# A nanobody against a cyclodeaminase/cyclohydrolase domain protein

Our starting design was a nanobody that sat with all three CDR loops against a helical face of its target, a cyclodeaminase/cyclohydrolase domain-containing protein from unclassified Candidatus Omnitrophota. All structures and changes in affinity here were computed, and none was checked by experiment.

Target: MKPFRNYSLSEYTRVLSLKVPAPGGGSAAAVTAALGAALLSMVANYSFGKTGSRVKERKIKDCLRTSEQLRRRFLALVDLDAKAYLNFVKTRGAAPAKRNAARRKAAEVPMEVCKLCYKAVQLSPKLVLYGNKNLICDVRVALELLVAAFNAARVNVEINR

Starting nanobody: EVQLVESGGGLVQTGDSLRLSCAASGSEEEIPPMAWFRQAPGKQRELVARVIFNILTRYADFAKVRFTISRDTAKQTVYLQMSSLRPEDTAVYYCAVRLFMYDYWGQGTQVTVSS

A model of the two together, with the target as the first chain:
Amino acid sequence: MKPFRNYSLSEYTRVLSLKVPAPGGGSAAAVTAALGAALLSMVANYSFGKTGSRVKERKIKDCLRTSEQLRRRFLALVDLDAKAYLNFVKTRGAAPAKRNAARRKAAEVPMEVCKLCYKAVQLSPKLVLYGNKNLICDVRVALELLVAAFNAARVNVEINR
Amino acid sequence: EVQLVESGGGLVQTGDSLRLSCAASGSEEEIPPMAWFRQAPGKQRELVARVIFNILTRYADFAKVRFTISRDTAKQTVYLQMSSLRPEDTAVYYCAVRLFMYDYWGQGTQVTVSS
Repeated sequence: MKPFRNYSLSEYTRVLSLKVPAPGGGSAAAVTAALGAALLSMVANYSFGKTGSRVKERKIKDCLRTSEQLRRRFLALVDLDAKAYLNFVKTRGAAPAKRNAARRKAAEVPMEVCKLCYKAVQLSPKLVLYGNKNLICDVRVALELLVAAFNAARVNVEINR
Repeated sequence: EVQLVESGGGLVQTGDSLRLSCAASGSEEEIPPMAWFRQAPGKQRELVARVIFNILTRYADFAKVRFTISRDTAKQTVYLQMSSLRPEDTAVYYCAVRLFMYDYWGQGTQVTVSS
């Protein structure tokens, strides 16, 4: 089976809607975060040639590097969340210590989504200040998605405690 | 660890204005989300307003018209400008910051609105 991150939007949302153990809400939170990061990268890409200085160009390039690292990591977390959940499900009937270890391991994925959403949000002031002023609305859309992804992932952190 | 210090509360009359301030310190990173919450006696703590770098703001319905949240772009300070105050605005107002899985709260500042 191909990774969920390689599904088309149509395929992923269909599978998400089915009575299957994965993907689920944690995986969906990672997809949402990836979309937020992608919008930040888009703003950075449209900002080259518009900054007015070499220093500002470098700051936008650094933002792009970071947002692309985050986008790729969020996509990996789409599948890592599904894998961690399936591994936890396999511990049904195991000793409590084994089940608790799997639960803690499963919580690591939504914790990382939260941390990376926080890091992604920190790119926004640089993109507004140095970036393409015509795309400030896209920065705002990215922030809405990243906040939603953070909140959704936080639900799964609290559940898996 | 983040420390939050609120100021600007007090006793005022219906219709008055009041400006709350909150300074955040103790973070190595710039703190993107800053918010005001309030808790009236016998009620649950509720969001008043939140701001992310003056780029994204959110208000509770009761605050949308009468309150304005803003952030000083030069420092980690958030303000809540309250106007047309009513007795039902009487509460302890808390400054808050949310980092990935931890919420940080100030000690609160009392706002009392008399008839």

Residues are numbered sequentially along each chain, without an antibody scheme. CDR1 lay against the target's Tyr118, Val121 and Gln122, while CDR2 covered a largely hydrophobic patch including Pro125, Val128 and Leu143. CDR3 reached from the target's Met111 to Arg154. Each variant was made from, and compared with, the best design so far: the incumbent.

## 1. Pro33 to Phe, Leu56 to Ala, Leu99 to Tyr

We began with one mutation in each loop. Pro33 in CDR1 had no steady contact, Leu56 in CDR2 lay against the target's Leu143 and Glu144, and Leu99 in CDR3 grazed its Tyr118. Predicted affinity increased, and this variant became the incumbent.

Phe33 packed against the target's Tyr118, Val121 and Val147, and Tyr99 still only grazed Tyr118. Ala56 kept Leu143 but released Glu144, which formed a salt bridge with the binder's Arg50. The binder's Ile52 also reached Leu143, although Glu30 and Phe100 lost contacts. The smaller alanine may have made room for the bridge, but we cannot credit any one mutation.

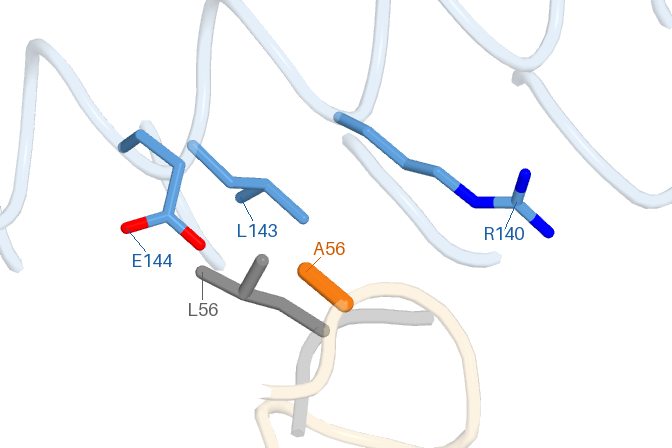
Leu56 to Ala beside target Arg140, Leu143 and Glu144, with the old side chain gray, the new one orange and target residues blue. Only one of the repeated predictions is pictured each time, with dashes for its possible hydrogen bonds; the text counts only contacts that most of the models share.

## 2. Arg50 to Thr

Next came Arg50 in CDR2, the partner of the target's Glu144. With threonine there, predicted affinity decreased. Thr50 made no steady contact and the binder's Ala56 left Leu143, though CDR3 gained some packing. Threonine was probably too short, and lacked the charge, to replace the bridge.

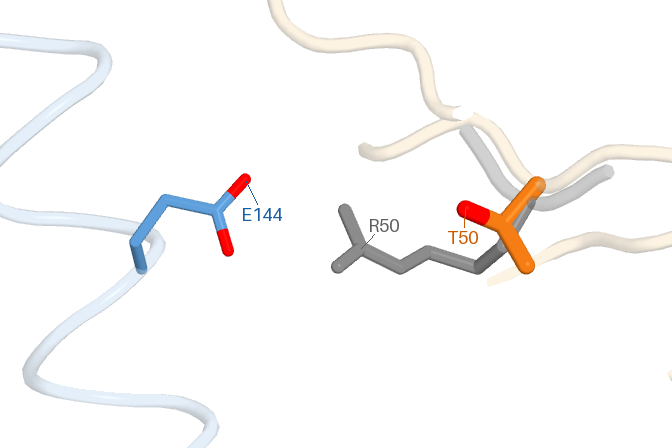
Arg50 to Thr beside target Glu144.

## 3. Ile52 to Leu, Arg98 to Leu, Asp103 to Thr

Ile52 in CDR2 touched the target's Leu143 and Val147. In CDR3, Arg98 lay on the target's Phe150 and hydrogen-bonded to Asn151, near the like charge of Arg154, with which the binder's Asp103 formed a salt bridge. Changing all three lowered predicted affinity.

Both leucines kept the packing, but the hydrogen bond and bridge disappeared, as did the contacts of the binder's Phe33. Those losses may have outweighed any relief from charge repulsion.

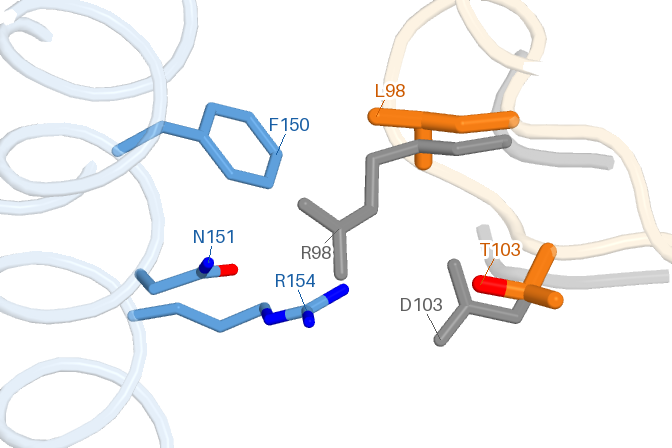
Arg98 to Leu and Asp103 to Thr beside target Phe150, Asn151 and Arg154.

## 4. Phe53 to Val

Phe53 in CDR2 spanned the target's Val121, Gln122 and Pro125. Valine brought a decrease in predicted affinity. It reached only Pro125, and the binder's Ile55 and Met101 each lost a contact. Valine is hydrophobic too, but was apparently too small to cover this surface.

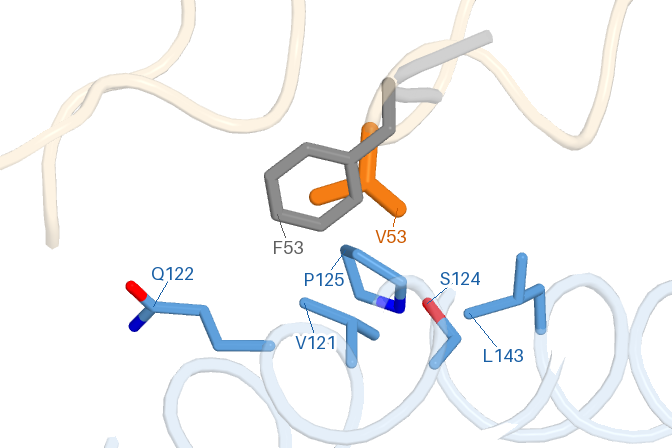
Phe53 to Val beside target Val121, Gln122, Pro125 and their neighbors.

## 5. Arg50 to Lys

What about another positive charge in place of the arginine facing the target's Glu144? Predicted affinity fell sharply, and no reliable pose emerged. Charge alone seemed insufficient: arginine's longer reach and forked, hydrogen-bonding tip may have mattered. The contacts could not tell us why lysine fared worse than threonine.

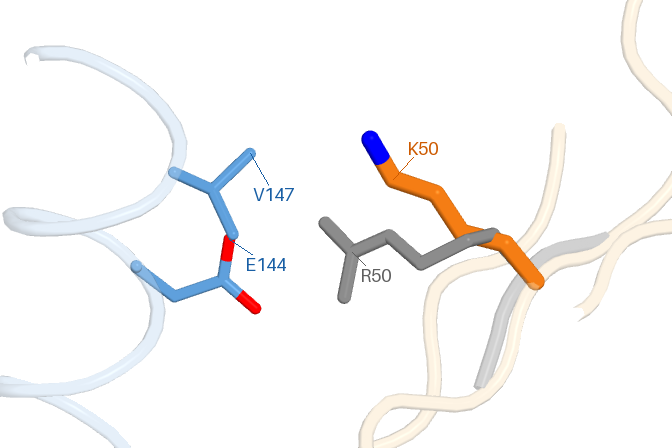
Arg50 to Lys, laid onto the incumbent's pose, beside target Glu144 and Val147.

## 6. Ile55 to Lys

Ile55 in CDR2 nestled among the target's Ser124, Pro125, Val128 and Leu143, and its backbone hydrogen-bonded to Arg140. Lysine caused a large decrease in predicted affinity, leaving the binder's position uncertain. Putting a charge into this mostly nonpolar patch was probably costly.

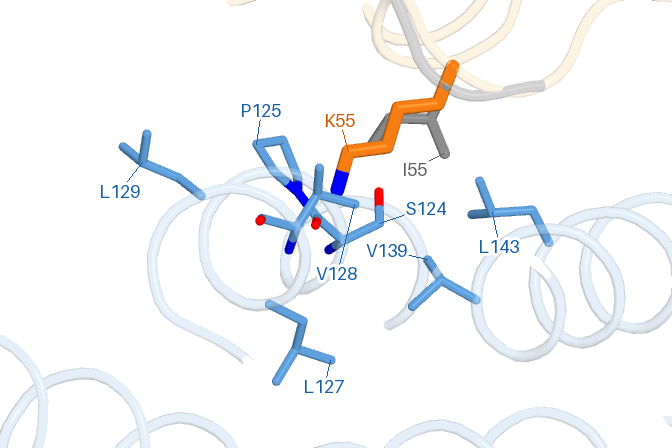
Ile55 to Lys, laid onto the incumbent's pose, near target Ser124, Pro125, Val128 and Leu143.

## 7. Tyr99 to Phe

This mutation removed the hydroxyl from Tyr99, which only brushed the target's Tyr118. Predicted affinity was essentially unchanged, so the incumbent stayed. Phe99 made the same glancing contact, while the binder's Phe100 and Met101 picked up contacts with Lys115 and Arg154, respectively. The hydroxyl appeared to contribute little.

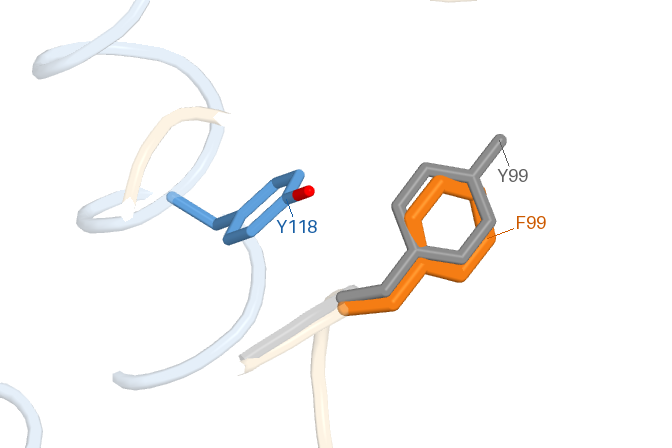
Tyr99 to Phe beside target Tyr118.

## 8. Ile55 to Asn

Here Ile55, packed between the target's Pro125, Val128 and Leu143, gave way to a neutral side chain of similar size. Predicted affinity dropped steeply, again without a dependable pose. Since asparagine carries no charge, the likelier common problem was trading hydrophobic packing for a polar group.

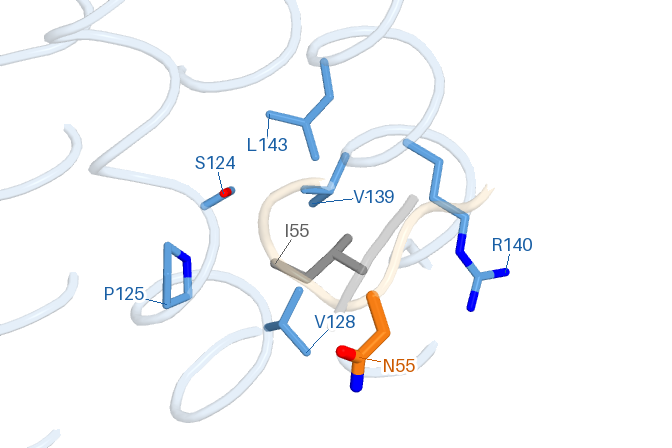
Ile55 to Asn, laid onto the incumbent's pose, near target Pro125, Val128, Arg140 and Leu143.

## 9. Glu29 to Asp, Pro32 to Arg, Arg98 to Lys

In CDR1, Glu29 skimmed the target's Gln122, and Pro32 rested on its Tyr118 and Val121. Arg98 in CDR3 engaged the target's Phe150 and Asn151. Together, the mutations greatly decreased predicted affinity, and the complex could not be modelled with confidence. A bulky, charged residue at 32 may have disturbed the packing, but the three effects could not be separated.

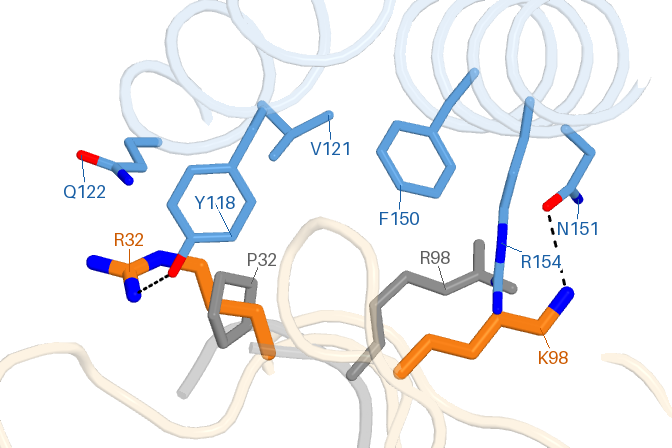
Arg98 to Lys and Pro32 to Arg, with target Tyr118, Val121, Phe150 and Asn151.

## 10. Phe53 to Met, Arg98 to Val, Asp103 to Trp

Phe53 covered the target's Val121, Gln122 and Pro125, while Arg98 and Asp103 made the polar links to its Asn151 and Arg154. For this variant, predicted affinity went down.

Met53 retained all three partners and Val98 still touched the target's Phe150, but Trp103 merely brushed Arg154, and packing shifted elsewhere. As in variant 3, both polar links were gone. That suggested they were useful, though neither was tested alone.

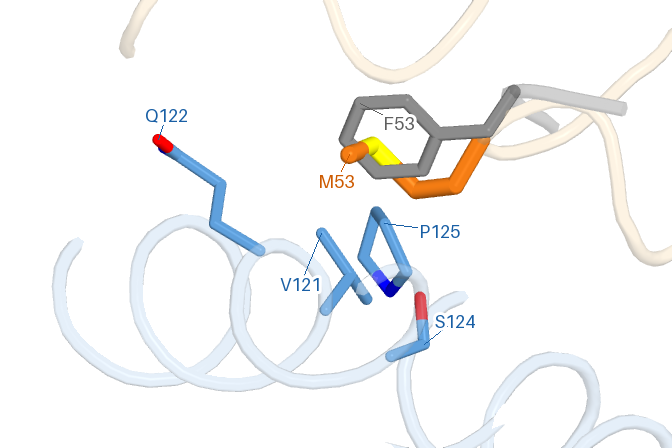
Phe53 to Met beside target Val121, Gln122, Ser124 and Pro125.

## 11. Tyr102 to Asn

Tyr102 in CDR3 had no steady contact with the target. Swapping it for asparagine increased predicted affinity, and we carried this variant forward as the incumbent. Asn102 made no steady contact either, so the contacts did not explain the gain. An effect on the loop's shape was one possibility.

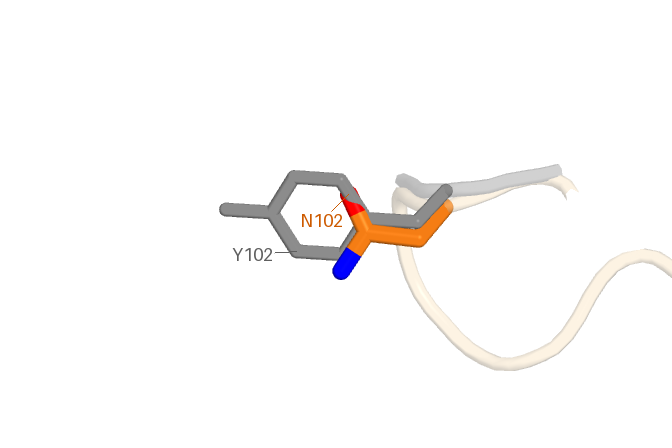
Tyr102 to Asn, with no target residue close enough to draw.

## 12. Thr57 to Val

Thr57 in CDR2 lightly touched the target's Glu144. With the similarly shaped valine, predicted affinity held about level, and the incumbent remained. The faint contact vanished, which suggested it had been worth little.

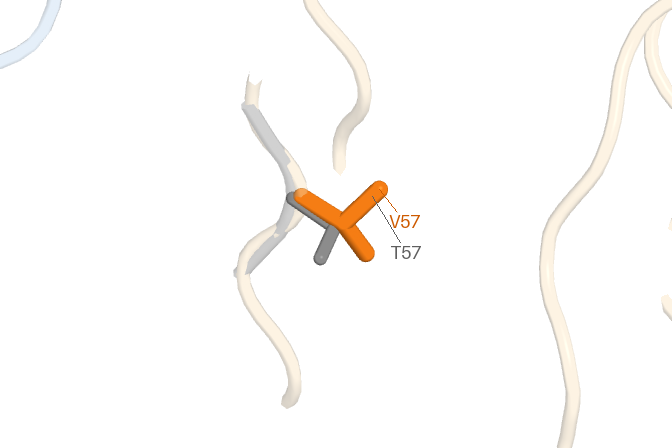
Thr57 to Val, with no target residue close enough to draw.

## 13. Arg50 to Pro

Back at the salt bridge to the target's Glu144, Arg50 became proline. The decrease in predicted affinity was large. Pro50 had no steady partner, and despite new packing elsewhere, the binder's Ile55, Ala56 and Phe100 each lost a contact. Beyond removing the bridge, proline may have distorted the backbone leading into the loop.

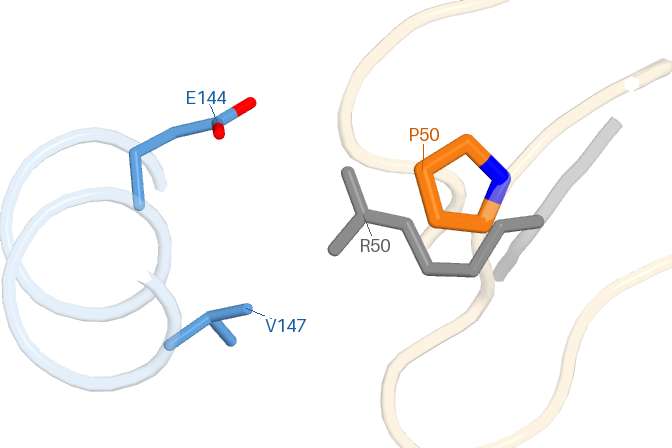
Arg50 to Pro beside target Glu144 and Val147.

## 14. Phe100 to Leu

Phe100 in CDR3 packed against the target's Tyr118 and hydrogen-bonded to it through the backbone. Leucine reduced predicted affinity markedly. Yet both interactions survived, so the contacts alone did not account for the result. Perhaps an aromatic ring fitted against the tyrosine better than a branched chain could.

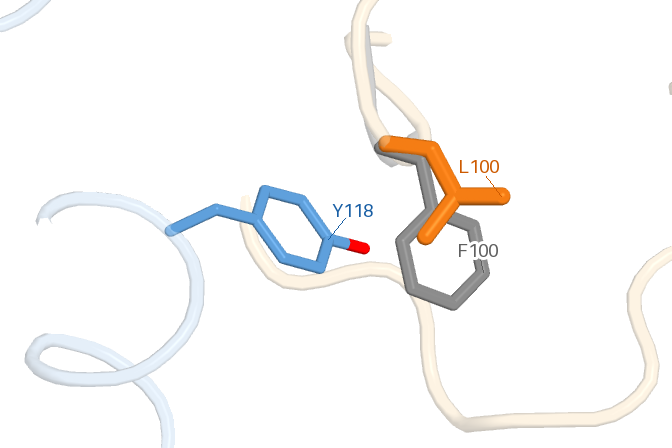
Phe100 to Leu beside target Tyr118.

## 15. Ile55 to Arg

Ile55 still occupied the patch around the target's Pro125, Val128 and Leu143. On changing it to arginine, predicted affinity decreased greatly, and no trustworthy pose was found. Like lysine and asparagine, arginine probably brought a polar group where the surface favored hydrocarbon. The target's nearby Arg140 may have added repulsion.

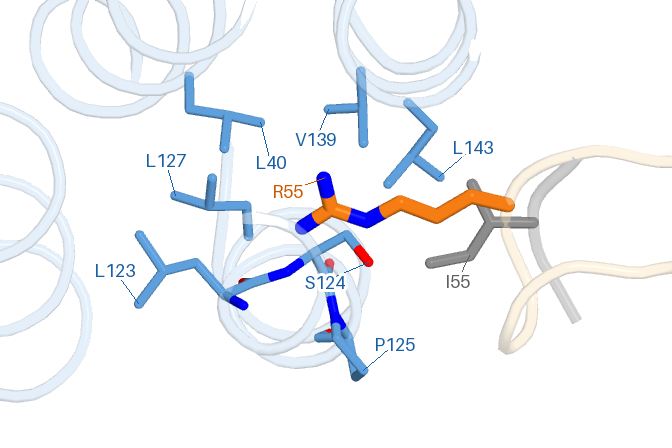
Ile55 to Arg, laid onto the incumbent's pose, near target Ser124, Pro125, Val139 and Leu143.

## 16. Ile52 to Gln

In this incumbent, Ile52 of CDR2 leaned on the target's Leu143. Glutamine produced a steep decrease in predicted affinity. It still touched Leu143, and the binder's Phe100 gained packing, but Arg50 lost its bridge and Ala56 and Arg98 lost packing contacts. A polar side chain here seemed to unsettle the surrounding interface.

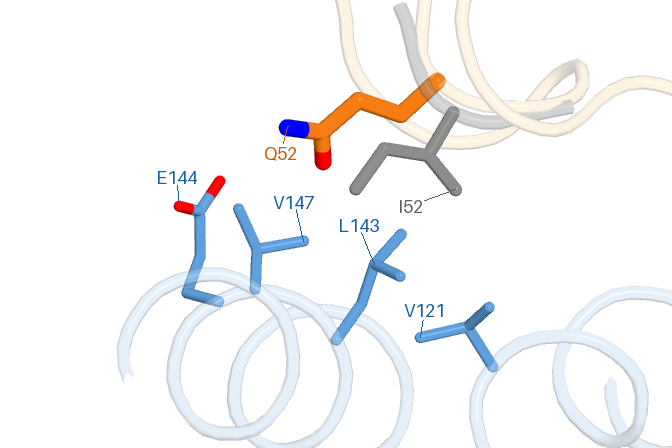
Ile52 to Gln beside target Val121, Leu143, Glu144 and Val147.

## What this target wants from a binder

The best design overall was variant 11, carrying Pro33 to Phe, Leu56 to Ala, Leu99 to Tyr and Tyr102 to Asn. Its predicted affinity was far higher than the starting design's, and its interface was modelled with confidence. Phe33 was no longer among its steady contacts, which left that ring's contribution uncertain.

Final nanobody: EVQLVESGGGLVQTGDSLRLSCAASGSEEEIPFMAWFRQAPGKQRELVARVIFNIATRYADFAKVRFTISRDTAKQTVYLQMSSLRPEDTAVYYCAVRYFMNDYWGQGTQVTVSS

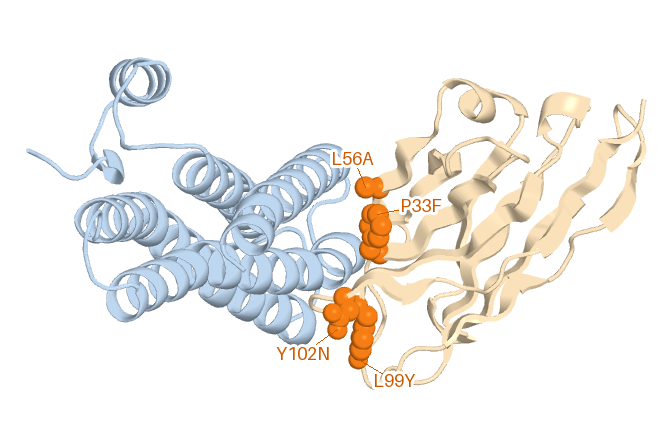
The final complex, with the target pale blue, the binder pale orange and side chains that differ from the start as orange spheres.

In CDR2, the predictions favored hydrophobic side chains: Ile55 against the target's Pro125, Val128 and Leu143, Ile52 against Leu143, and the large Phe53 across Val121, Gln122 and Pro125. Beside these they favored arginine at 50, paired with the target's Glu144, which the binder's Arg58 also bridged in the final model.

In CDR3, they favored the aromatic Phe100 on the target's Tyr118 and, less certainly, Arg98 and Asp103 linked to its Asn151 and Arg154. The binder's Met101 also packed broadly, from Met111 to Phe150, but was never varied. Binder positions 57 and 99 tolerated conservative swaps.

The predictions argued against polar or charged residues at binder position 55, glutamine at 52, smaller aliphatic side chains such as valine at 53 or leucine at 100, and every replacement tried for Arg50, even lysine.